Side-chain swaps in a minibinder against a DUF2017 domain-containing protein

The target was a DUF2017 domain-containing protein from Verrucomicrobiota.

Target sequence: MSRKLEFRLDTNAIRPIVQHVRVLLLKLGEELAAPNGVPGDDEIMSEFWSRDLLDSQRKDIAAIAELFDDDFMETGRTTVDVEDVDLVLKGCTVIRLKLRESILASIDDELLESGELKLSELTDEQESGYQTYVLFASLQELIISRMVP

Starting binder: SSGFSKNGFNAQLAVIIREPDGSRRDFRRHLKQEGDRLAAVVEVKPDGRIIEAYLYAPYEGIPYFVQVDPDLIKREDGKLYLDIEDVVRLLRQ

All structures and binding effects described here were predicted by computation, and none was measured.

With R24→W and R28→L, the first design was predicted to bind far more loosely than the starting binder, its parent sequence. On the binder's second strand, R24 had formed a salt bridge with target E127, and R28 had hydrogen-bonded to target Y130 and the L112 backbone. Losing these polar links plausibly hurt, but the variant could not be placed reliably, and neither swap was tested alone.

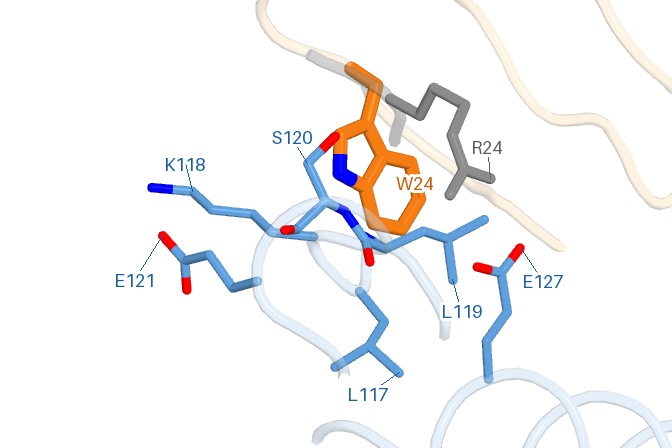
R24→W overlaid on the parent's pose near target L119, S120 and E127, with the old side chain gray, the new one orange and target residues blue. Dashes in these pictures mark polar contacts in a single prediction; the text goes by what most predictions agree on, which may be fewer bonds.

For R25→L with Y56→L, predicted binding deteriorated relative to the parent sequence, and no dependable pose emerged. Binder R25 had sat near the like charge of target K118, while Y56 had rested against target L135 and S138. Any relief of repulsion may have been outweighed by losing the ring's broad surface.

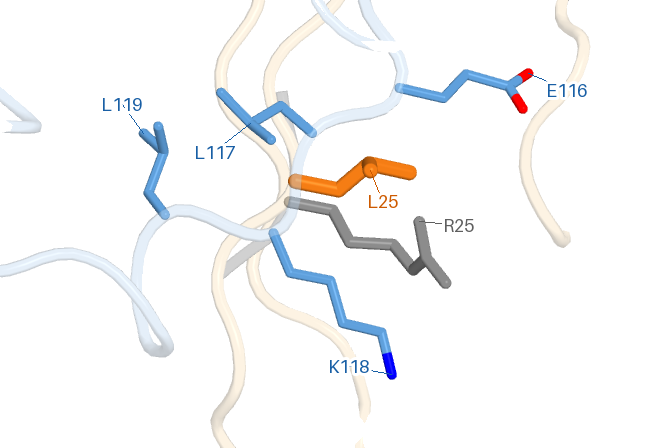
R25→L beside target E116 and K118.

Y64→E came out far worse in the prediction. This tyrosine, on the binder's sixth strand, had lain against target R8 and hydrogen-bonded to it. Glutamate could in principle pair with arginine, but the complex was left uncertain, suggesting that charge could not replace the ring.

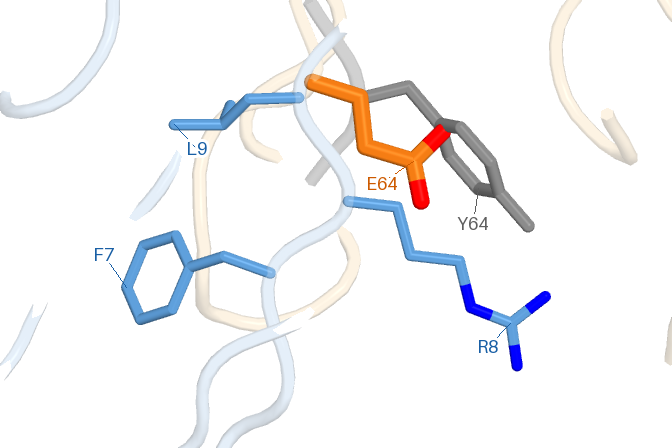
Y64→E overlaid on the parent's pose, with target F7, R8 and L9.

With Y64→L, the binder was predicted to hold the target far more loosely, again without a clear placement. Since neither an acidic nor an aliphatic side chain served, target R8 probably favored a flat aromatic neighbor.

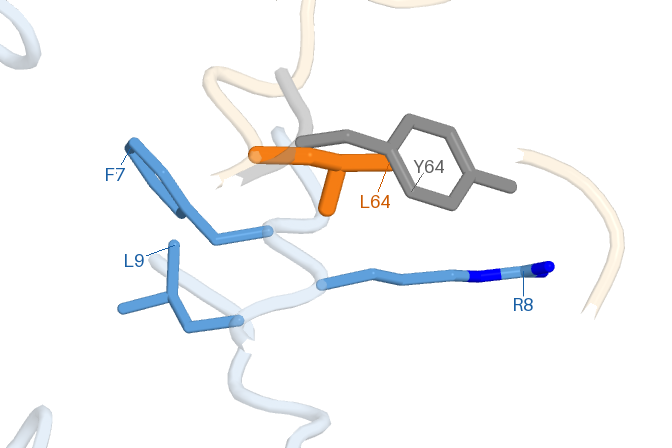
Y64→L overlaid on the parent's pose, with target F7, R8 and L9.

For S23→T with R24→E, computed binding weakened, and the pose was unresolved. Binder S23 had only grazed target S120. The likelier cause was the charge reversal at binder position 24, facing target E127, although the paired swaps left that unproven.

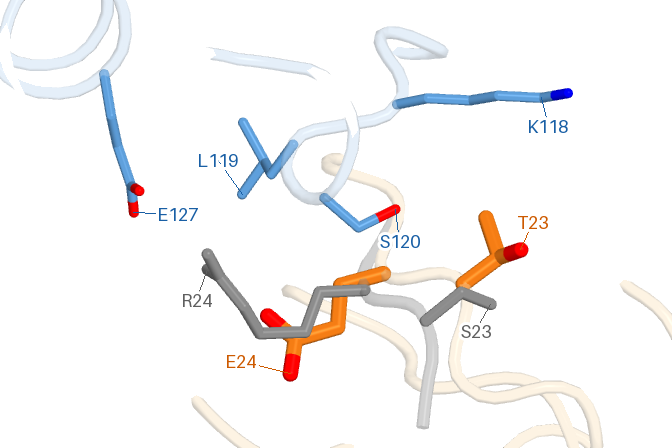
R24→E and S23→T near target L119, S120 and E127.

G61→E made no appreciable difference to the prediction and was not kept. This binder loop position retained its backbone hydrogen bond to target R146, and the glutamate added packing against that arginine without evident benefit.

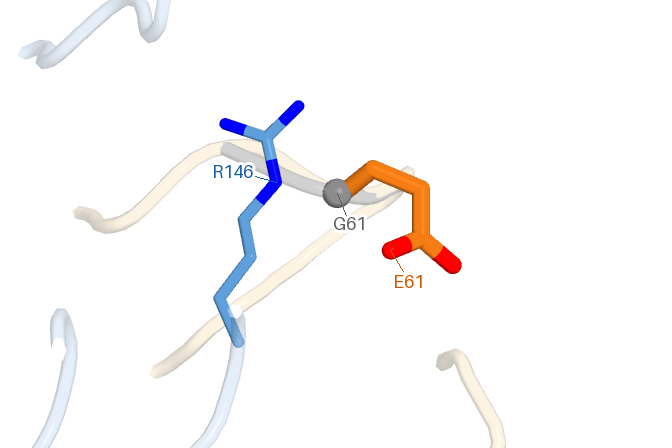
G61→E beside target R146.

With F65→M, the binder was expected to bind much like the parent sequence, so F65 stayed. Methionine preserved the backbone pairing with target R8 and D10 and the packing against L9 and A13, but lost touch with L135. A flexible hydrophobic side chain apparently sufficed.

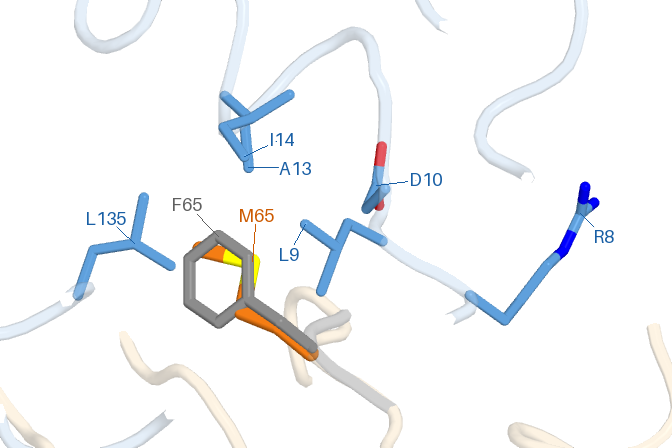
F65→M among target L9, A13, I14 and L135.

For K6→L, predicted binding deteriorated sharply, leaving no trustworthy pose. Binder K6 lay in a loop with no persistent hold on the target, so the contacts did not explain the result.

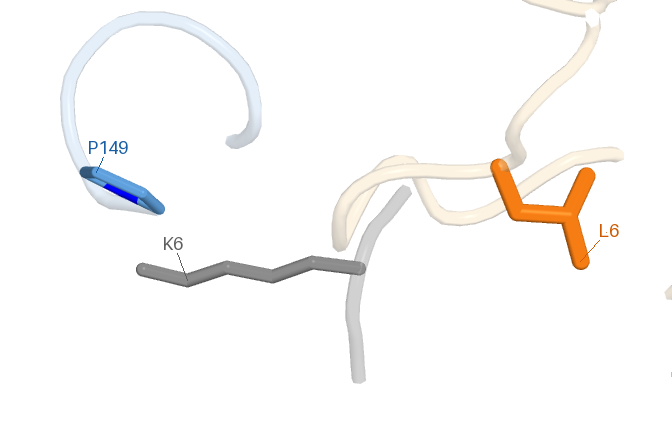
K6→L overlaid on the parent's pose, with target P149.

P63→I was predicted to be far better, and this design became the parent sequence. On the binder's sixth strand, proline had touched target F7 and L142 and paired with the R8 backbone. Isoleucine kept those contacts, reached target L5, I143 and R146, and added a backbone hydrogen bond to E6. Unlike proline it has an amide hydrogen to donate, so it probably both extended the strand pairing and filled a hydrophobic patch. Binder Y64 and Q67 lost their hydrogen bonds to target R8 and D10, respectively, hinting that the tyrosine mattered mainly for its ring.

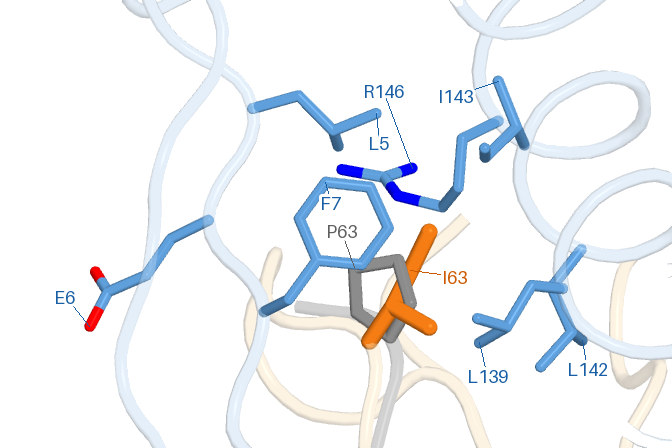
P63→I among target L5, E6, F7, L142 and I143.

With Q12→I and P58→L, the binder was predicted to bind more tightly, and both swaps joined I63 in the parent sequence. Position 12, on the binder's first strand, traded hydrogen bonds to target S138 and E141 for packing against S138. Position 58, on the fifth, moved its contact from target L142 to S145 and R146. Elsewhere, binder R25 gained a salt bridge to target E116 and binder R28 a hydrogen bond to target S138, while a few contacts lapsed, including binder R24's backbone pairing with target S120. A better fit along the target helix seemed plausible, though neither swap could be credited alone.

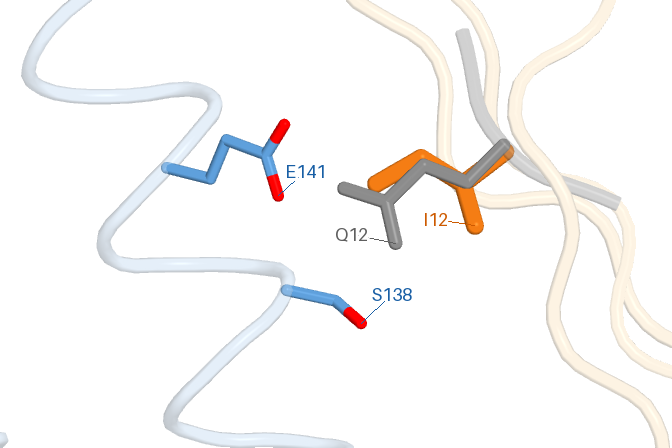
Q12→I beside target S138 and E141.

For I62→V with D83→E, modelled binding remained essentially unchanged, and neither swap was kept. The smaller valine still lay against target E6 and R8, while binder position 83 made no lasting contact with either side chain in place.

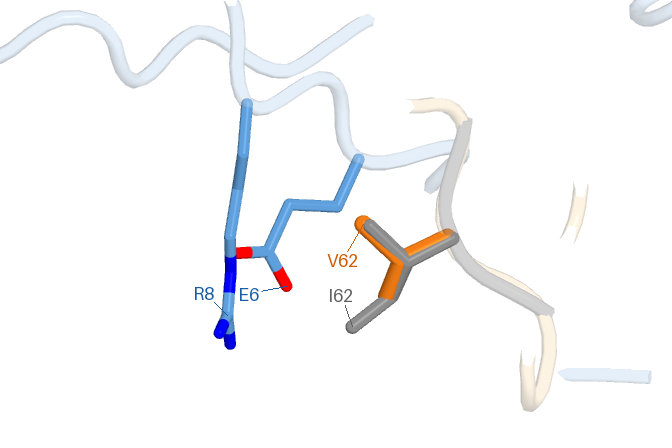
I62→V beside target E6 and R8.

S23→A with R28→N fared far worse in the prediction. In the parent sequence, binder R28 had paired with the backbone of target G115, hydrogen-bonded to S138 and formed a salt bridge with E141, whereas binder S23 had merely brushed target K118 and S120. Neither replacement held a steady contact. The binder shifted, its I12 moving from target S138 to Y130 and its I16 leaving target L119. Asparagine, short and uncharged, probably could not anchor the strand as arginine had, though that swap was not isolated.

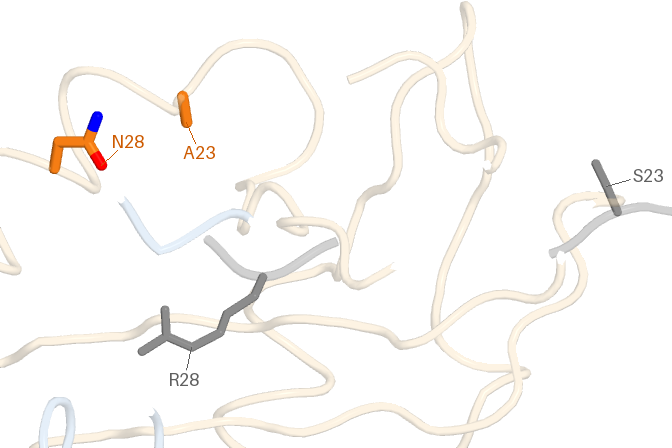
R28→N and S23→A, with the old binder overlaid on the new pose and no target residue near enough to draw.

With D26→E and L58→I, the binder was predicted to bind about as well as the parent sequence, which was retained. Binder E26 kept the backbone pairing with target L117 and the hydrogen bond to Y130, and binder I58 touched target L142 as well as S145 and R146. Both conservative changes seemed to be accommodated.

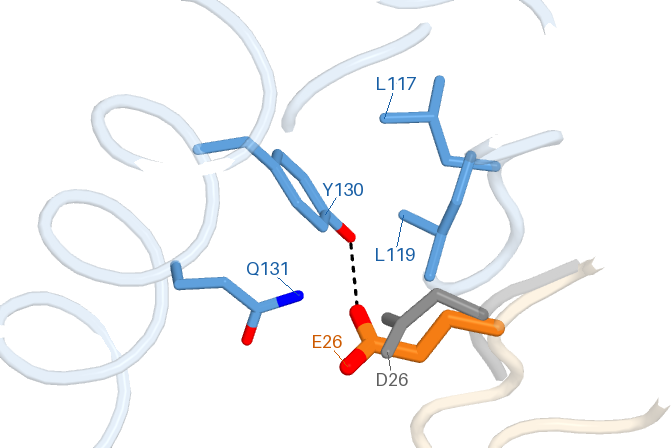
D26→E among target L117, L119, Y130 and Q131.

For I12→E with D26→L, computed binding held roughly level, and neither swap was carried forward. Binder E12 hydrogen-bonded to target S138, while binder R28 lost its own bond to that serine. Binder L26 gave up the hydrogen bond to target Y130 but kept the backbone pairing with L117 and the packing against L119 and Y130. Both positions apparently tolerated polar or hydrophobic side chains, unless opposing effects cancelled.

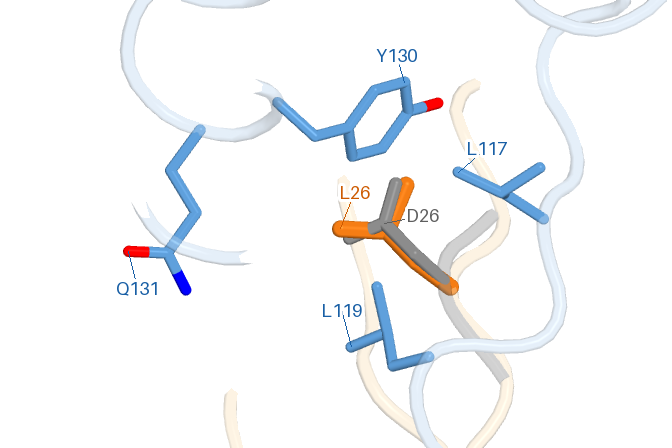
D26→L among target L117, L119, Y130 and Q131.

F27→V made no real difference to predicted binding and was not adopted. Valine still rested against target E116, so the ring seemed dispensable, even though binder R25, D26 and R28 each lost a contact.

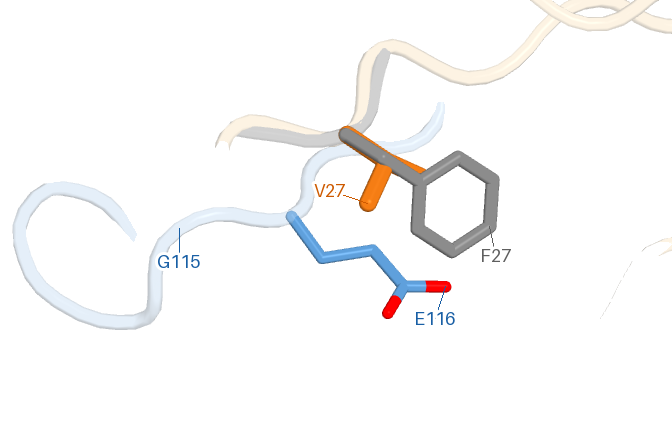
F27→V beside target G115 and E116.

The best design overall carried Q12→I, P58→L and P63→I. It was predicted to bind far better than the start, with a confidently modelled interface.

Final binder: SSGFSKNGFNAILAVIIREPDGSRRDFRRHLKQEGDRLAAVVEVKPDGRIIEAYLYALYEGIIYFVQVDPDLIKREDGKLYLDIEDVVRLLRQ

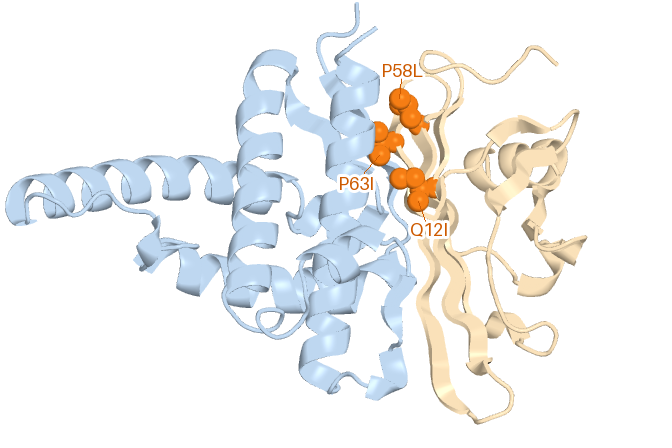
The final complex, with the target pale blue, the binder pale orange and the side chains that differ from the start as orange spheres.

Taken together, the predictions favored a binder that paired its sixth strand with target E6, R8 and D10, and its second with target G115, L117 and L119. The clearest preference was for isoleucine over proline at binder position 63, against target L5, F7, L142 and I143. Nearby on the binder, they favored tyrosine at 64 and accepted phenylalanine or methionine at 65 and isoleucine or valine at 62.

On the less certain evidence of paired swaps, they favored binder arginines at 24 and 28, facing target E127 and E141, tyrosine at 56, and leucine or isoleucine at 58. Binder positions 12, 26, 27 and 61 appeared permissive. The changes to avoid, by these predictions, were restoring proline at 63, removing the ring at 64, replacing either anchoring arginine and, for reasons the contacts did not reveal, putting leucine in place of binder K6.